Researcher: The target is a PDZ domain-containing protein from Lophotrochozoa, possibly just one domain of it: MSLLTLEAKLERTEPGTPWGFRMQGGKDFSSPLTIQRVNPGSLAAKCGLQVGDIILKIGNTDTNTLRHKEAQNSILQAGNRLDLLLQR

The starting nanobody, numbered sequentially along its chain, is: EVQLVESGGGLVQPGGSLRLSCAASGSDFDPLVMAWYRQAPGKGRELVAGITFLGYTKYADSVKGRFTISRDNAKNTLYLQMNSLRPEDTAVYYCAFNIKDKRTGKISDYWGQGTLVTVSS

Computed backbone of the complex, before any changes:
């Protein structure tokens, strides 16, 4: 069995509720988009996101095409559901 | 149905090199991850190296700098170049593809049958 990819399906009741993680990297930094911080007690923490996880997809979008700010905007524009494909 | 066939194993002296290949049969699939695992006698199976569909690679600490994973998308073939081999690299090497079914969304692992690598004087 491979544990190289994980799906995280985060849900919230209102779009203003923070997901509770921060990212580093992106196309403009020539480095993979990576979870830098997971806030304790957050939706991200409850869904099992971990520092160091590489985000391969946000929804249906491959993250190697996204500059850092574009990835941030994709997260901010998510409605009440955020689907992430992670490499651990 | 996806089938994986490894090749390239054999007997080699310490310090030698081998190149493993894993050919995938079938069409119309896009693996999320392709990886090499190994299992030494009496031990559990461990990840050696992986490569994602975005080209990101990951290596076990024990092989960093000596092994290189790569893929040929045109041939649906995964490679492992193994240099500076050591006796502790002796194991059966398995390739594995992690594939998401586009219709159901289910992620499944597919495994080859393994190829033996023996590093000995």
């Amino acid at each position: 069995m491979s544990l190289l990819t994980l799906e995280a399906k985060l849900e919230r009741t209102e779009p203003g509720t923070p997901w509770g993680f921060r990212m580093q990297g992106g196309k403009d930094f020539s480095s993979p988009l990576t979870i830098q911080r997971v806030n304790p007690g957050s939706l991200a923490a409850k869904c099992g996101l971990q520092v160091g996880d590489i985000i391969l997809k946000i929804g249906n979008t491959d993250t190697n095409t996204l500059r850092h700010k574009e990835a941030q905007n994709s997260i901010l524009q998510a409605g009440n559901r955020l689907d992430l494909l992670l490499q651990r | 149905e996806v089938q994986l066939v490894e090749s390239g194993g054999g007997l080699v002296q310490p310090g030698g090199s081998l190149r493993l290949s894993c050919a995938a049969s079938g069409s119309d699939f896009d693996p999320l991850v392709m990886a090499w695992y190994r299992q030494a006698p009496g031990k559990g199976r461990e990840l050696v190296a992986g490569i994602t569909f975005l080209g990101y690679t990951k290596y076990a600490d024990s092989v960093k700098g000596r092994f290189t994973i790569s893929r040929d998308n045109a041939k649906n073939t995964l490679y492992l170049q193994m240099n500076s081999l050591r006796p502790e690299d002796t194991a059966v090497y398995y390739c594995a593809f992690n594939i998401k079914d586009k219709r159901t969304g289910k992620i499944s692992d597919y495994w080859g049958q393994g190829t033996l690598v023996t590093v000995s004087s």

Where does it sit?

Modeller: Its CDR2 covers a largely hydrophobic patch around the target's Ile54, Leu56 and Leu85, while CDR3 meets Thr5 and Glu7 on the target's first strand. All structures and binding effects here are computed, reflecting a model's judgement of the interface rather than measurement.

Researcher: Take Leu54→Lys + Ile107→Val. In CDR2, Leu54 touches the target's Leu56, Asp62 and Asn64; in CDR3, Ile107 touches its Glu7.

Modeller: Predicted affinity is far lower, and no reliable pose emerges. Lysine may put a charge where leucine covered a hydrophobic neighbour, though valine could share the blame.

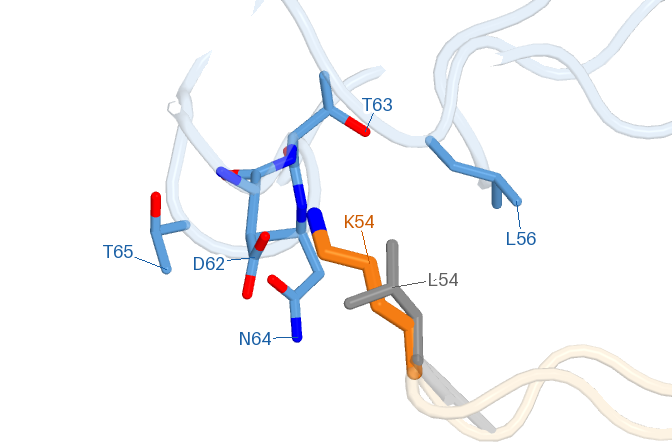
Leu54→Lys, laid onto the earlier pose near target Leu56, Asp62 and Asn64, with the old side chain gray, the new orange and target residues blue. Dashes in these pictures mark polar contacts in a single prediction; the text counts only contacts that most of the models share.

Researcher: What about Met34→Gln + Asn98→Glu? Met34 in CDR1 has no lasting contact; Asn98 in CDR3 hydrogen-bonds to target Thr5.

Modeller: This is expected to be a stronger binder and becomes the incumbent. Glu98 keeps that bond, adds one to the target's Leu3 backbone and touches Ser2 and Leu3. The binder's Thr52 and Asp109 also gain contacts. Glutamate's longer reach plausibly helps, but Gln34, though making no steady contact, could contribute.

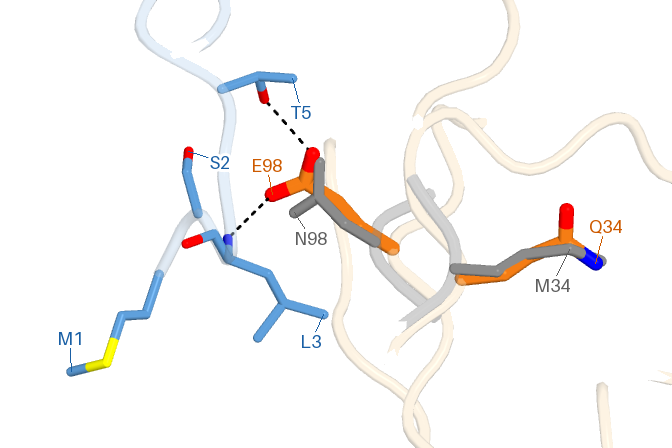
Asn98→Glu + Met34→Gln, with target Ser2, Leu3 and Thr5.

Researcher: And Thr52→Asn + Asp109→Ala? Thr52 in CDR2 touches target Leu4, Leu56 and Gln87, hydrogen-bonding to the last. Asp109 in CDR3 touches Leu3.

Modeller: Predicted affinity is higher, so both carry forward. The pose shifts: Asn52 keeps only Gln87, Ala109 leaves the interface, and the binder's Glu98 bonds to the Thr5 backbone. Binder Leu32 gains target Thr5, and Leu47 gains Met1. The repositioning may matter more than either side chain.

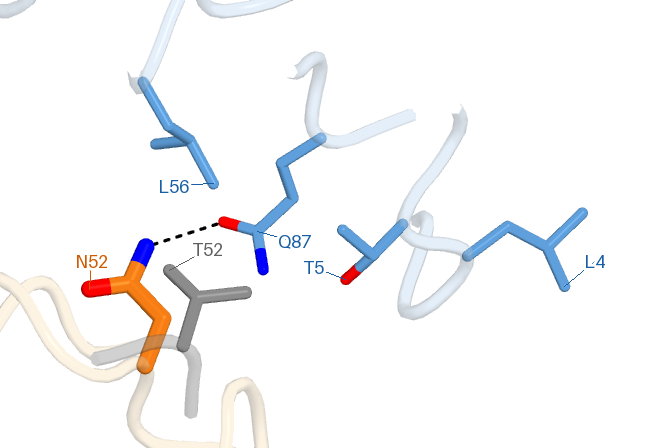
Thr52→Asn, with target Leu4, Leu56 and Gln87.

Researcher: Consider Phe53→Val + Glu98→Leu. Phe53 in CDR2 lies against target Leu56, Lys57 and Leu85; Glu98 bonds to Thr5.

Modeller: It is expected to be a much weaker binder, with no dependable placement. Valine lacks the ring's breadth and leucine's side chain cannot hydrogen-bond, so either could be responsible.

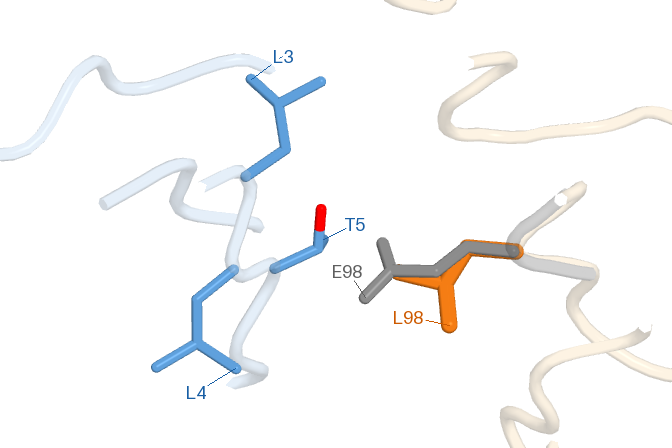
Glu98→Leu, with target Leu3, Leu4 and Thr5.

Researcher: How about Tyr56→Trp + Thr57→Met in CDR2? Tyr56 covers target Pro32, Ile54 and Leu56; Thr57 has no regular partner.

Modeller: Predicted affinity falls steeply. Trp56 retains only Pro32, and Met57 finds no steady contact. The larger ring probably fits this hydrophobic patch poorly.

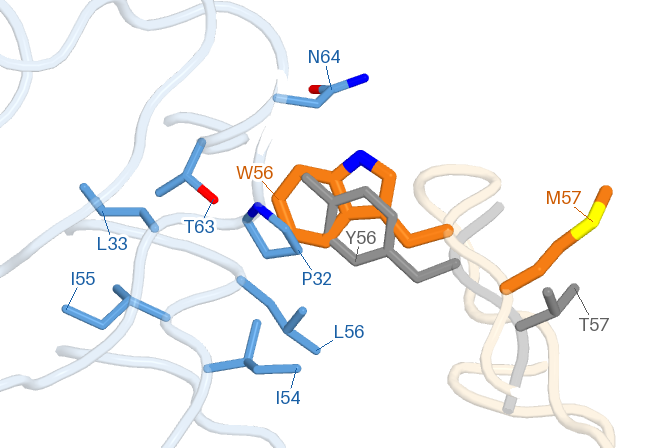
Tyr56→Trp + Thr57→Met, with target Pro32, Ile54 and Leu56.

Researcher: And Glu98→Ser + Ile99→Val in CDR3? Glu98 bonds to target Thr5, including its backbone; Ile99 stays off the interface.

Modeller: The result is expected to be a weaker binder. Ser98 touches Leu3 and still bonds to Thr5, but loses the backbone bond, perhaps for lack of reach. The binder's Tyr56 also lets go of Ile54 and Leu56.

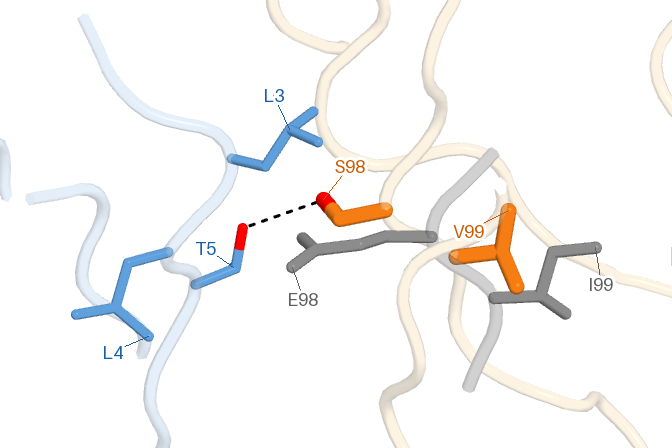
Glu98→Ser + Ile99→Val, with target Leu3, Leu4 and Thr5.

Researcher: What of Leu54→Ile + Arg103→Ser? Leu54 touches target Leu56, Asp62 and Asn64; Arg103 in CDR3 holds no steady contact.

Modeller: Predicted affinity is much lower. The pose moves, the binder's Ile54 misses Asp62, and its Tyr56 loses Leu56. Isoleucine branches closer to the backbone, suggesting that shape matters here as well as hydrophobicity, though Ser103 may play a part.

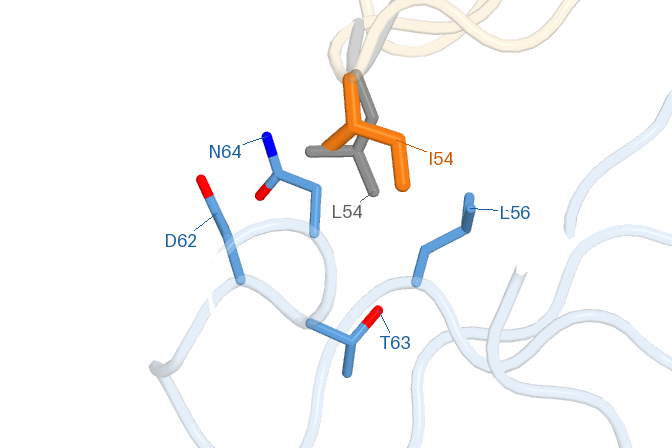
Leu54→Ile, with target Leu56, Asp62 and Asn64.

Researcher: Take Leu54→Pro + Tyr56→Arg. Both original residues rest on target Leu56, with Tyr56 also covering Pro32 and Ile54.

Modeller: A far weaker binder is expected, and the model cannot place it confidently. Proline may distort the loop, while arginine brings charge to a nonpolar surface.

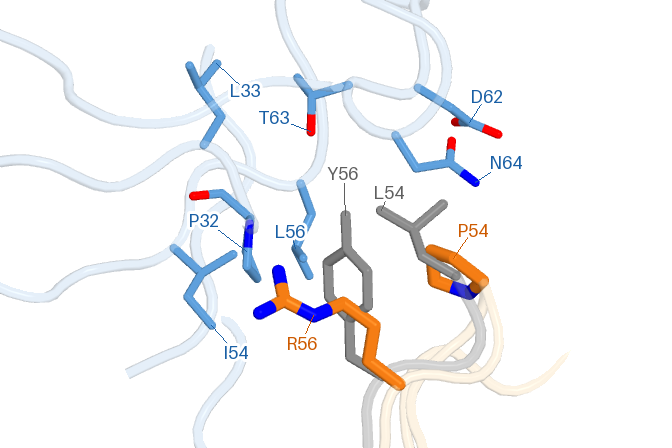
Tyr56→Arg + Leu54→Pro, laid onto the earlier pose near target Pro32, Ile54, Leu56 and Asn64.

Researcher: And Leu32→Pro + Ile107→Val? Leu32 in CDR1 touches target Thr5; Ile107 touches Glu7.

Modeller: Predicted affinity is lower. Pro32 keeps Thr5, while Val107 trades Glu7 for Leu3 and Thr5. Contacts are gained and lost elsewhere too, so they offer no clear explanation.

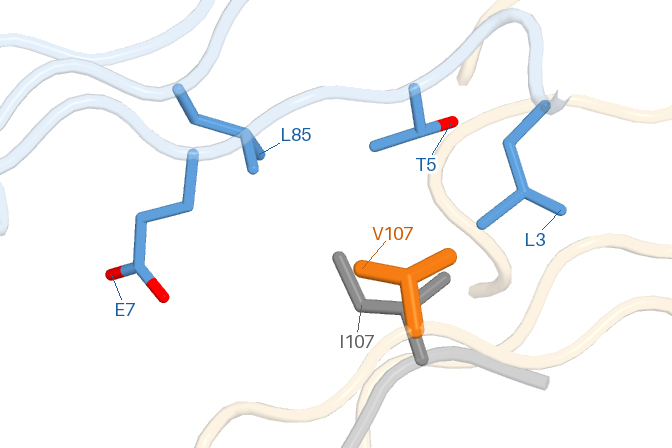
Ile107→Val, with target Leu3, Thr5 and Glu7.

Researcher: How does Gly50→Ala + Leu54→Val fare? Gly50 in CDR2 grazes target Leu3; Leu54 spans Leu56, Asp62 and Asn64.

Modeller: Predicted affinity drops sharply. In a shifted pose, Val54 reaches only Asn64, and Ala50 brushes Leu4 and Gln87. The binder's Phe53 loses Leu85 and its Tyr56 loses Ile54. Valine seems too short, though the added methyl at 50 could also disturb the fit.

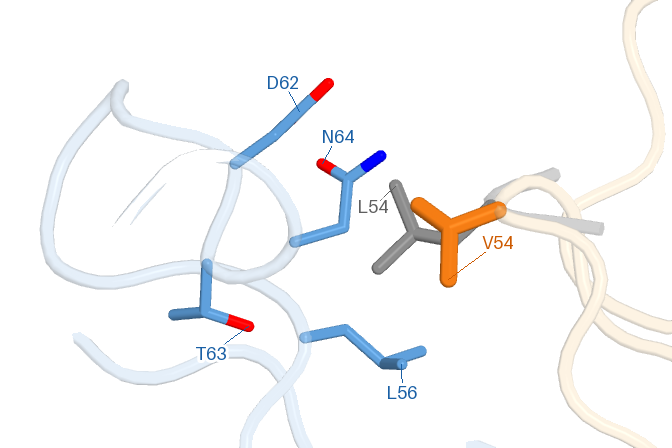
Leu54→Val, with target Leu56, Asp62 and Asn64.

Researcher: Consider Asn52→Thr + Tyr56→Asp. Asn52 bonds to target Gln87; Tyr56 covers Pro32, Ile54 and Leu56.

Modeller: This is expected to be a much weaker binder, without a trustworthy pose. Earlier designs accommodate Thr52, so suspicion falls on aspartate, a small charged group facing hydrophobic residues.

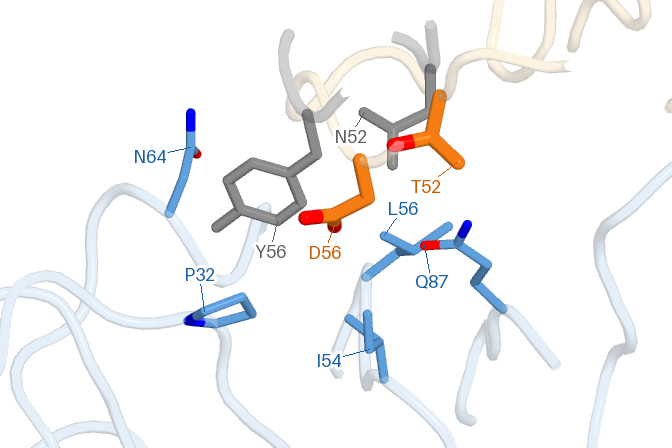
Tyr56→Asp + Asn52→Thr, with target Pro32, Ile54, Leu56 and Gln87.

Researcher: And Asn52→Phe + Lys58→Leu? Asn52 has its bond to target Gln87; Lys58 in CDR2 touches Met1.

Modeller: Predicted affinity goes down. Phe52 contacts Leu4, Thr5 and Gln87 but forms no hydrogen bond, and Leu58 only skims Gln87. Extra packing apparently fails to replace those lost interactions.

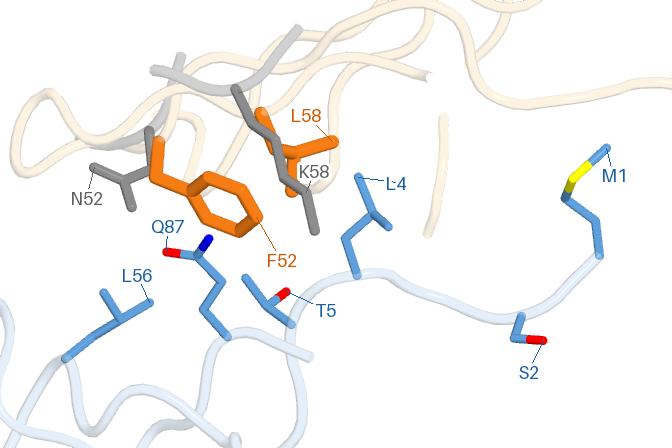
Asn52→Phe + Lys58→Leu, with target Met1, Leu4, Thr5 and Gln87.

Researcher: What about Val33→Tyr + Asn52→Leu? Val33 in CDR1 touches target Leu3; Asn52 bonds to Gln87.

Modeller: Predicted affinity is far lower, and the pose is uncertain. Tyrosine may crowd the target's first strand, and leucine gives up the hydrogen bond.

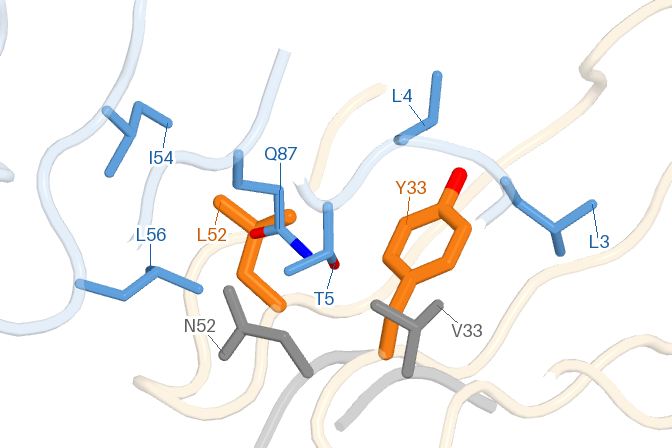
Val33→Tyr + Asn52→Leu, with target Leu3, Leu4 and Gln87.

Researcher: Take Phe53→Leu + Ile107→Tyr. Phe53 spans target Leu56, Lys57 and Leu85; Ile107 touches Glu7.

Modeller: A weaker binder is expected. Tyr107 adds a hydrogen bond to Glu7, but Leu53 keeps only Leu56. Losing the ring's coverage probably outweighs that gain.

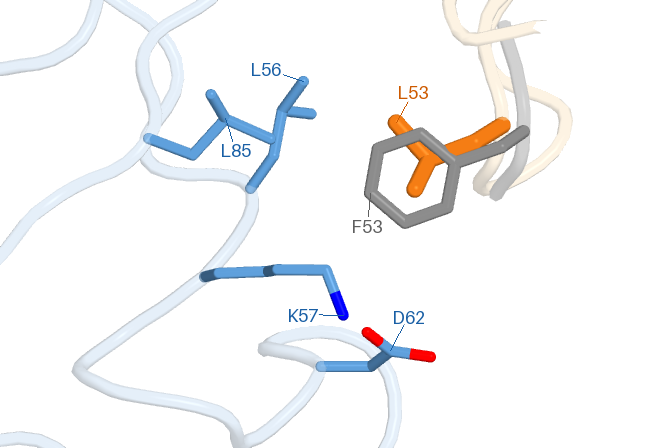
Phe53→Leu, with target Leu56, Lys57 and Leu85.

Researcher: And Asp28→Thr + Val33→Ile in CDR1? Asp28 has no lasting contact; Val33 touches target Leu3.

Modeller: Predicted affinity is higher, making this the incumbent. Ile33 lies along Leu3, Leu4 and Thr5, while Thr28 stays off the interface. The extra carbon plausibly fills space beside the strand, although removing the charge at 28 could help too.

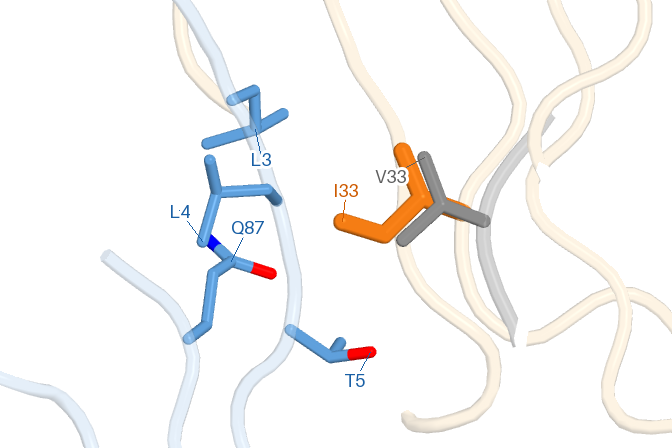
Val33→Ile, with target Leu3, Leu4 and Thr5.

Researcher: How about Leu32→Val + Phe53→Leu? Leu32 touches target Thr5; Phe53 covers Leu56, Lys57 and Leu85.

Modeller: It is expected to be a far weaker binder. Val32 keeps Thr5 and gains Leu85, but Leu53 again holds only Leu56, and the binder's Tyr56 loses that target residue. This again suggests that 53 needs its ring.

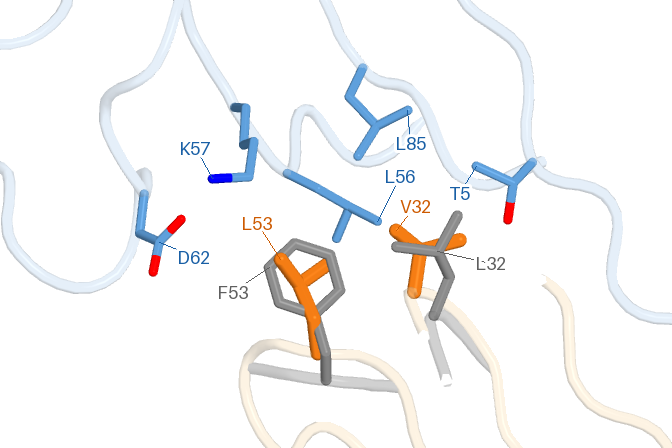
Phe53→Leu + Leu32→Val, with target Thr5, Leu56, Lys57 and Leu85.

Researcher: Which design is best overall?

Modeller: The incumbent, carrying Asp28→Thr + Val33→Ile + Met34→Gln + Thr52→Asn + Asn98→Glu + Asp109→Ala. Its modelled interface is confident, and its predicted affinity is far higher than the starting design's: EVQLVESGGGLVQPGGSLRLSCAASGSTFDPLIQAWYRQAPGKGRELVAGINFLGYTKYADSVKGRFTISRDNAKNTLYLQMNSLRPEDTAVYYCAFEIKDKRTGKISAYWGQGTLVTVSS

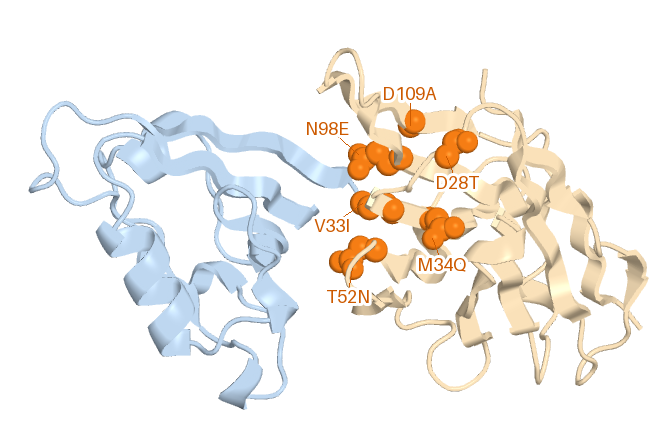
The final complex, target pale blue and binder pale orange, with side chains that differ from the start as orange spheres.

Researcher: What does this target want from a binder?

Modeller: Every step pairs two changes, so individual preferences are inferences. The predictions favor Phe53, Leu54 and Tyr56 in CDR2, two aromatic rings flanking a leucine, all gathered around the target's Leu56. Beside them, they favor a small polar residue such as Asn52 bonding to target Gln87.

Along the target's N-terminal stretch, they favor the medium-sized hydrophobic Ile33 against Leu3 through Thr5, and the long hydrogen-bond acceptor Glu98 at Thr5. The framework's Tyr37 and Leu47 bond to the target's backbone at Leu3 and Met1. At target Glu7, the binder's Lys100 forms a salt bridge and Ile107 adds packing.

The predictions argue against charge at binder positions 54 and 56, proline or branching near the backbone at 54, and tryptophan at 56. They also disfavor shrinking 53, a bulky ring at 33, hydrophobic residues at 52, and serine or leucine at 98.